Client: A helical phenylalanine sits amid the site I want to bind on a dinitrogenase iron-molybdenum cofactor biosynthesis domain-containing protein from Ignavibacteriales.

The target is: MLIAVPVNKPDLLAELSDTFGRSKYFVIYNLTDNVSDLLPNPYSTELGGAGIQSARFLFEKNIETLITANIGLHPLSFFNSLNIKVYRCLKGSAEEAIKLFKAKKLEEIETSENEVSTKRNRKRFRRNSSNDIIIKHQNKI

My 64-residue starting minibinder is: QEEEEEEEEEKELLKKYLYKIVDFIMELMKEIDKDPKLSKKQKRAIMKIFTSMMAFILKIIKSL

The predicted pose of the binder on its target:
């Protein structure tokens, strides 16, 4: 299984990038042999569609999992259609993110029109069912 | 052996055209994203369709 983590320094211990599609590099971790590698992102400076192009790039590199702090709705939907799972890690190094993933401590990011839009506006709409309030640690596009 | 070489050549030609379709869809997505006359809801619906189409084609290419 190949895992990708976006970073902005050419270092296997680099901090997670705040962005997916325009990160300068990906740390690629092979879960089978525990070997890490560094892959330049050819789309880091792309003027439009960087997220989609980076997702295609990772698919063609046989990536099966992405760990990222943030991702747009369209790249996330594309990853789901490619059968690439996306997990959220808000901070730390790529090495720490991979350790958390292996420990099953990361949550998968889901594509949901209702989840994203509803969670941003949910207080207006979900007053009669407030039991979901604690699940707010999620929902960027 | 000649059949195998012909079959491989046909696969490479098919991949060529499939990649052209993917590239065209990506260009359309860029145009649609910039279009100020489309609502966010319309853009999202179209983008979902196009990303699904590209994913399907890319999986076919990988299986060849």
């Amino acid at each position: 299984m190949l895992i990708a983590v976006p970073v902005n320094k050419p270092d296997l211990l680099a901090e997670l990038s705040d962005t997916f599609g325009r990160s300068k590099y990906f740390v690629i971790y092979n879960l089978t042999d525990n070997v890490s590698d560094l892959l330049p992102n050819p789309y880091s400076t792309e003027l439009g569609g960087a997220g989609i192009q980076s997702a295609r790039f990772l698919f063609e590199k046989n990536i099966e999992t992405l760990i990222t702090a943030n991702i747009g709705l369209h790249p996330l939907s594309f990853f789901n259609s490619l059968n690439i799972k996306v997990y959220r890690c808000l901070k730390g190094s790529a090495e720490e993110a991979i350790k958390l993933f292996k420990a099953k401590k990361l949550e998968e990011i889901e594509t949901s029109e209702n989840e994203v839009s509803t969670k941003r506006n949910r207080k207006r709409f979900r007053r009669n069912s407030s039991n979901d309030i604690i699940i707010k640690h999620q929902n960027k596009i | 052996q000649e059949e195998e070489e012909e079959e491989e050549e046909e696969k490479e030609l098919l991949k060529k055209y499939l990649y052209k379709i993917v590239d065209f869809i990506m260009e359309l997505m860029k145009e649609i994203d910039k279009d100020p006359k489309l609502s966010k809801k319309q853009k999202r619906a179209i983008m979902k369709i196009f990303t699904s189409m590209m994913a399907f084609i890319l999986k076919i290419i990988k299986s060849l």

Consultant: That is target F78, which meets the binder's second helix. All structures and binding outcomes here come from computed models of the complex, not measurements.

Client: Binder K59, in helix 2, rests on target F59 and hydrogen-bonds to the S81 backbone. Does K59Y give better affinity than the start, our first reference?

Consultant: No, far poorer predicted affinity. Tyrosine may be unable to replace lysine's bond, but the variant cannot be placed reliably enough to tell.

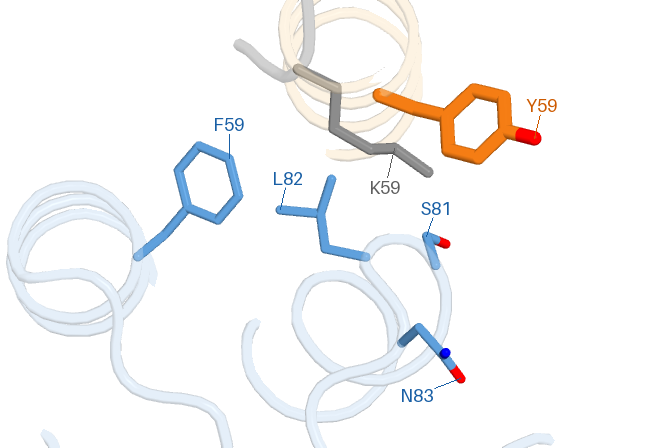
K59Y is shown with the old side chain gray, the new one orange, and target F59, S81, L82 and N83 blue. The close-ups each come from a single predicted structure, whose polar contacts are dashed; only those that persist from model to model count as bonds in the text.

Client: Would K59T, replacing that same lysine, change binding?

Consultant: Yes, it is predicted to bind far more weakly. Threonine only grazes target F59 and L82, probably being too short to reach the S81 backbone. Binder R44 and A55 also lose contacts.

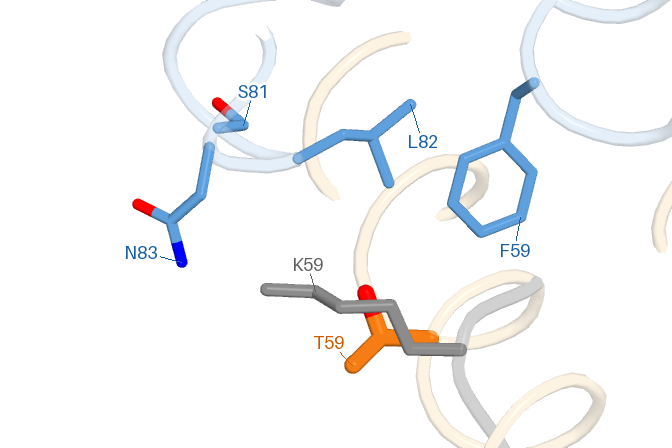
K59T appears beside target F59, S81 and L82.

Client: In helix 1, binder Y19 brushes target R56 and E60, while V22 leans on R56. True or false: Y19M/V22I weakens binding.

Consultant: True, as modelled. M19 skims R56, I22 still rests on it, and binder M26 loses target I52. Neither mutation can be blamed separately.

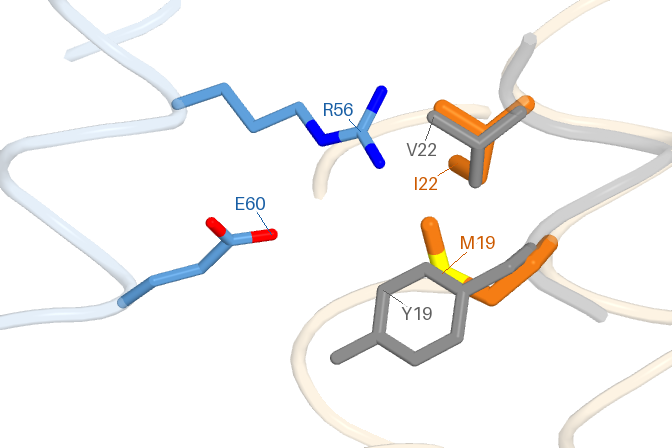
Y19M/V22I is drawn with target R56 and E60.

Client: Binder K48, in helix 2, just reaches target S77. Say we introduce K48D: gain, loss or no real change?

Consultant: A predicted loss. Aspartate hydrogen-bonds to target H74 and binder M54 gains target I52, but binder R44, A55 and L58 lose target H74, S81 and L82, respectively. The rearrangement apparently costs more than it brings.

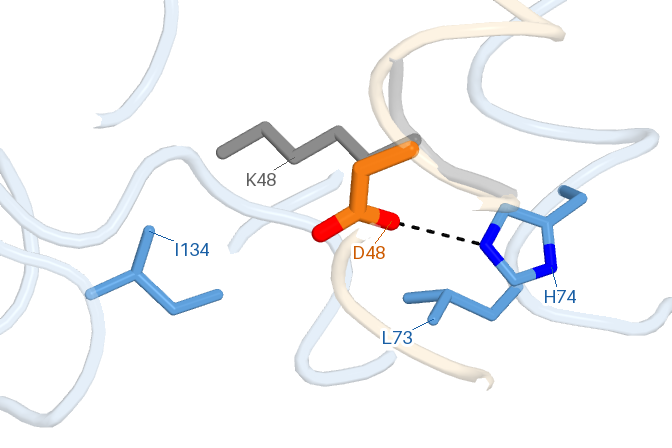
K48D is shown near target L73 and H74, with the old binder overlaid on the new pose.

Client: Binder S52, a turn along, lightly touches target S81. Does S52H improve affinity?

Consultant: No, computed affinity is poorer. Histidine only brushes target S77 and S81. Binder M54 gains target I52, but binder R44 and A55 lose contacts, perhaps because the ring shifts the helix.

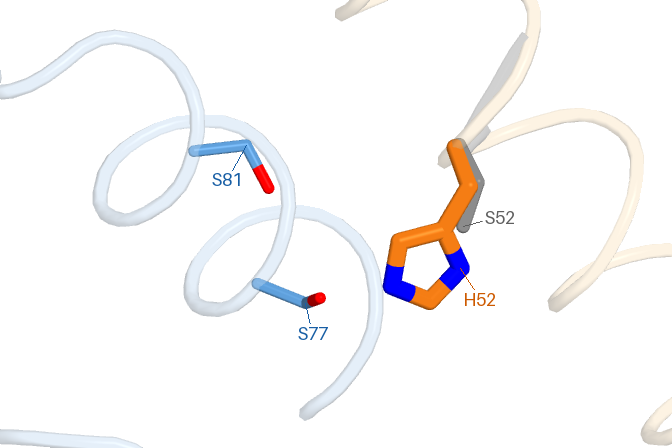
S52H appears with target S77 and S81, the old binder superimposed on the new pose.

Client: Binder R44, in helix 2, lies against target L73 and H74. Would R44K bind any differently?

Consultant: No, essentially no differently in the prediction, so the start remains the reference. Lysine hardly reaches either residue, suggesting that this packing contributes little.

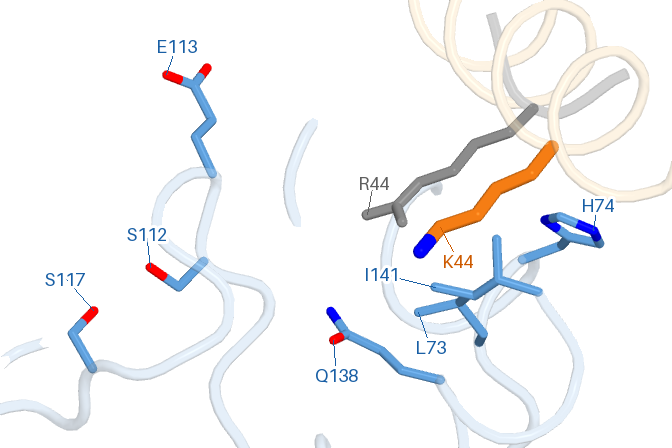
R44K is drawn near target L73, H74 and E113.

Client: Binder T51, in helix 2, sits against target F78. True or false: T51I makes a weaker binder.

Consultant: False, it is predicted to be stronger and becomes the reference. Isoleucine keeps F78 and adds target I52 and H74, although binder M26 loses target Q53 and binder R44 loses H74. A larger, nonpolar side chain probably fills this largely hydrophobic patch better.

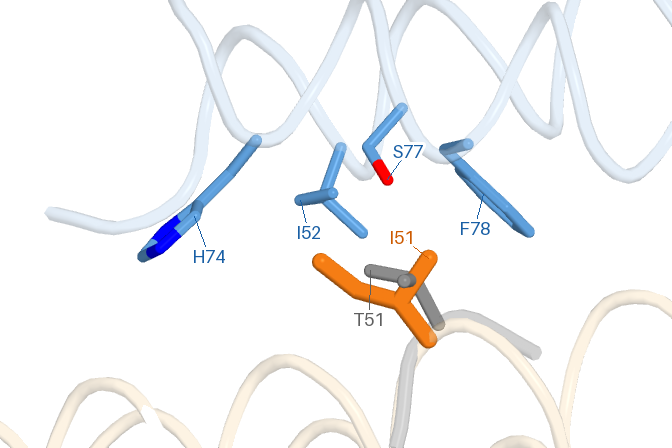
T51I is shown among target I52, H74, S77 and F78.

Client: With I51 kept, binder K59 still meets target F59 and the S81 backbone. Say we add K59A: gain, loss or no real change?

Consultant: A loss in modelled binding. Alanine merely grazes target L82, and binder A55 and L58 lose S81 and L82, though M26 regains target Q53. Lysine's bond may secure this edge of the interface.

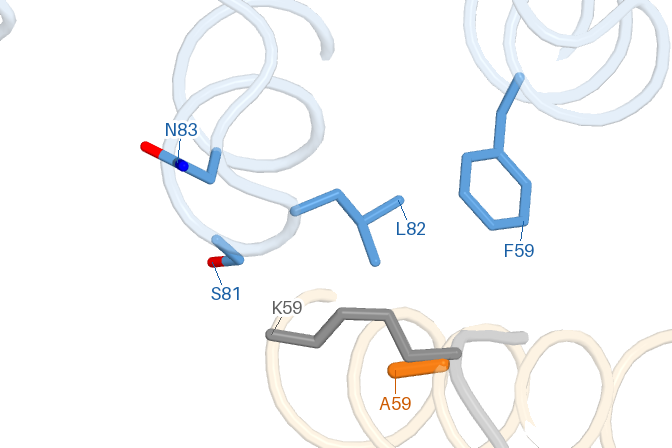
K59A appears beside target F59, S81 and L82.

Client: Binder M26, in helix 1, now rests on target R56, and binder R44 has no stable partner. Does M26I/R44E improve affinity?

Consultant: No, expected affinity is about equal, and the reference stays. I26 trades R56 for target Q53, while E44 remains unengaged. Both positions seem tolerant, though their effects could offset each other.

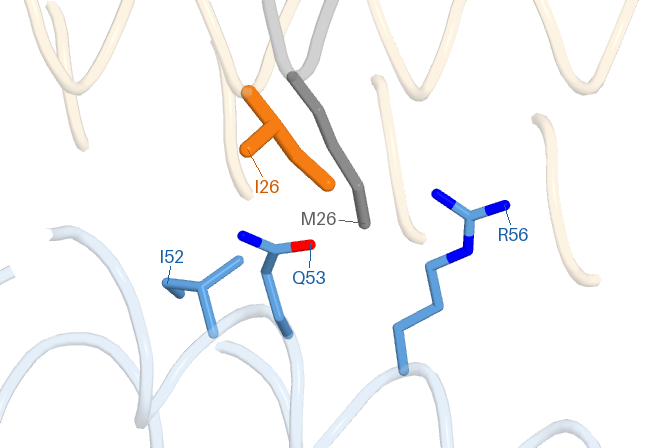
M26I is drawn with target I52, Q53 and R56.

Client: Binder I51 nestles among target I52, H74 and F78. Would I51K alter binding?

Consultant: Yes, predicted binding is far weaker. Lysine retains I52 and F78 and hydrogen-bonds to target H74 and S77, but binder A55 and L58 come off F78. The new bonds probably cannot repay burying a charge and disturbing that packing.

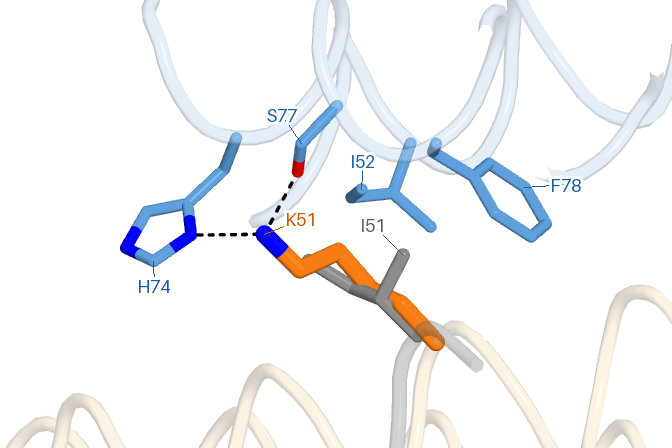
I51K is shown among target I52, H74, S77 and F78.

Client: Binder D23, in helix 1, forms a salt bridge with target R56, and L58, in helix 2, contacts target F59, F78 and L82. True or false: D23Y/L58W weakens binding.

Consultant: True, by a large predicted margin. No trustworthy pose emerges to explain it. Losing the charge pair, crowding the leucine's space, or both could be responsible.

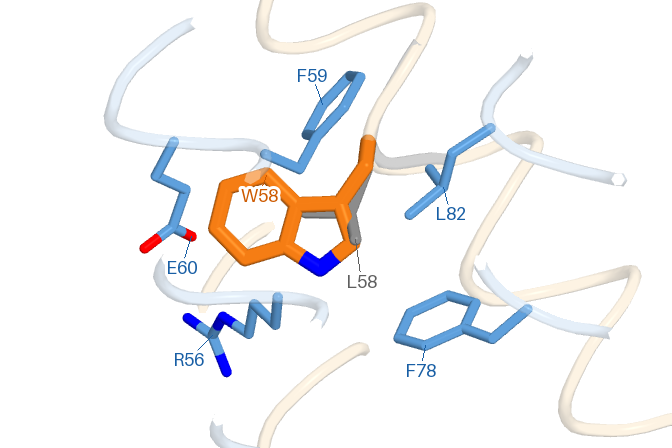
L58W appears with target F59, F78 and L82, the variant overlaid on the earlier design's pose.

Client: Say K59D replaces the binder lysine that meets target F59 and the S81 backbone. Gain, loss or no real change?

Consultant: A large predicted loss. Aspartate only skims target L82, binder A55 and L58 lose contacts, and binder K62 loses its bond to the target F59 backbone. Again, the replacement seems to lack lysine's combination of reach and a hydrogen-bond donor.

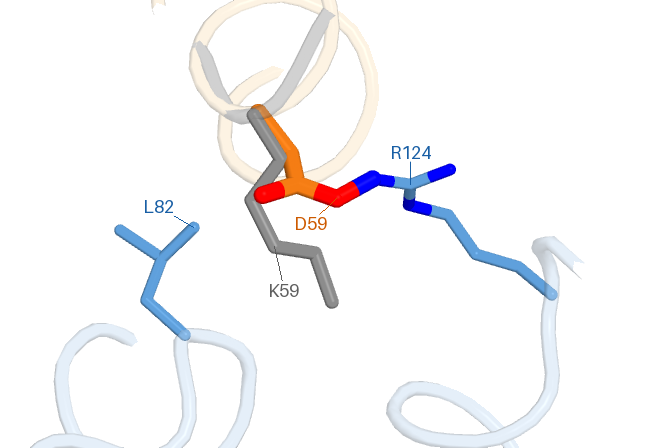
K59D is shown with target L82 and R124, the old binder superimposed on the new pose.

Client: Binder Y19 now leans on target R56. Binder K62, in helix 2, rests on target F59 and hydrogen-bonds to its backbone and to target N62. Does Y19N/K62R improve affinity?

Consultant: Yes, computed affinity is better, and both mutations join I51 in the reference. N19 hydrogen-bonds to R56, while R62 keeps the lysine's contacts. Asparagine may suit R56's polar tip, or arginine may bond with better geometry, but neither mutation is isolated.

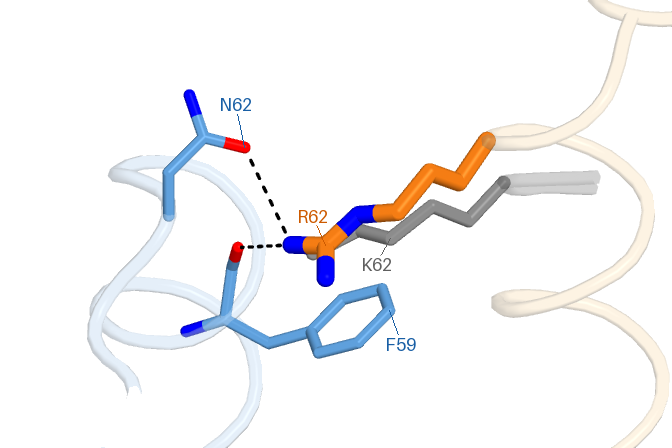
K62R is drawn beside target F59 and N62.

Client: In this reference, binder M26 touches target I52 and R56. Would M26I alone make a difference?

Consultant: No, essentially none in predicted binding, so methionine stays. Isoleucine keeps I52 and exchanges R56 for target Q53, apparently an even trade.

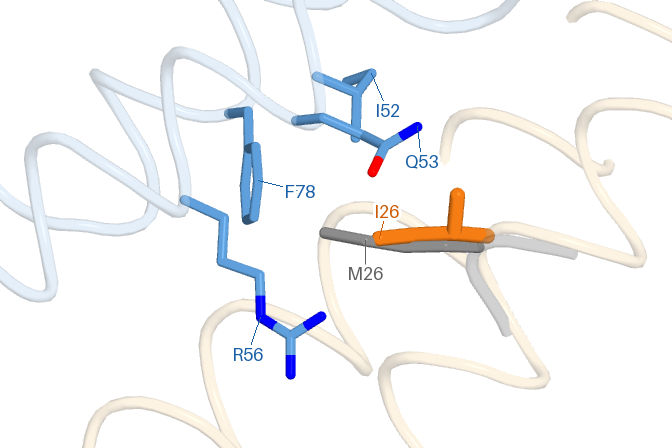
M26I appears with target I52, Q53 and R56.

Client: Binder A55, in helix 2, tucks against target F78, S81 and L82. Binder K59 bonds to the S81 backbone and now lies on L82. True or false: A55R/K59A weakens binding.

Consultant: True, it is modelled as far weaker. R55 keeps S81 and L82 but loses F78, A59 has no stable contact, and binder L58 loses L82. K59A already hurt an earlier reference; arginine may also be too bulky here.

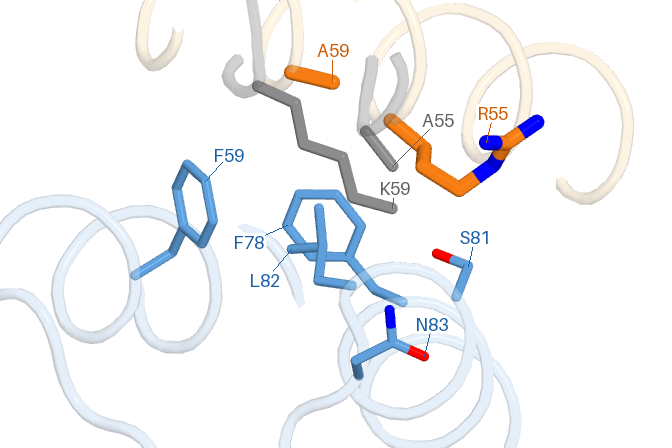
A55R/K59A is shown with target F78, S81 and L82.

Client: Binder L58 contacts target R56, F59, F78 and L82, next to that same lysine. Say we introduce L58W/K59M: gain, loss or no real change?

Consultant: A large computed loss. W58 keeps all but L82, and M59 touches L82 without the S81 bond. Binder V22 and M26 lose R56, and M54 loses F78. Tryptophan may wedge the surfaces apart, but the missing bond could matter as much.

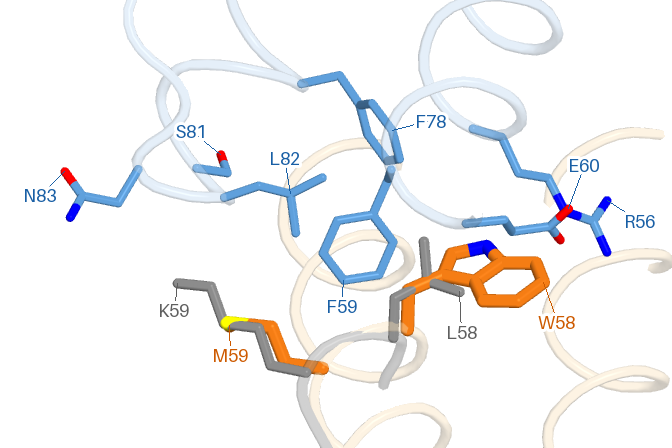
L58W/K59M is drawn with target R56, F59, F78, S81 and L82.

Client: Which design comes out best overall?

Consultant: Y19N/T51I/K62R, predicted to bind far better than the start, with a confidently modelled interface.

Its sequence is: QEEEEEEEEEKELLKKYLNKIVDFIMELMKEIDKDPKLSKKQKRAIMKIFISMMAFILKIIRSL

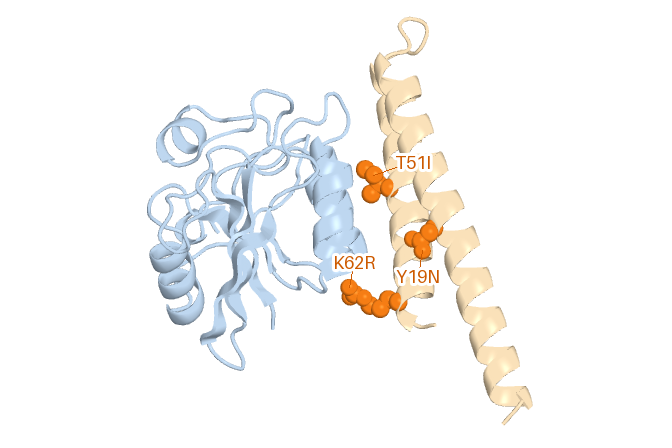
The final complex shows the target pale blue, the binder pale orange, and side chains that differ from the start as orange spheres.

Client: What does this target want from a binder?

Consultant: The predictions favor a hydrophobic core around target F78, with isoleucine at binder position 51 alongside M54, small A55 and L58. At its edge, they favor long hydrogen-bond donors: binder K59 for the target S81 backbone, and R62 for target N62 and the F59 backbone. On helix 1, polar N19, nonpolar V22 and acidic D23 surround target R56, though N19 and R62 are supported only as a pair. Binder positions 26 and 44 tolerate the changes tried.

The predictions disfavor replacing binder K59, putting lysine at 51, aspartate at 48 or histidine at 52. Bulky residues at 55 and 58 also look risky, though only paired mutations suggest so. Avoid gaining a hydrogen bond at the expense of packing against target F78 and L82.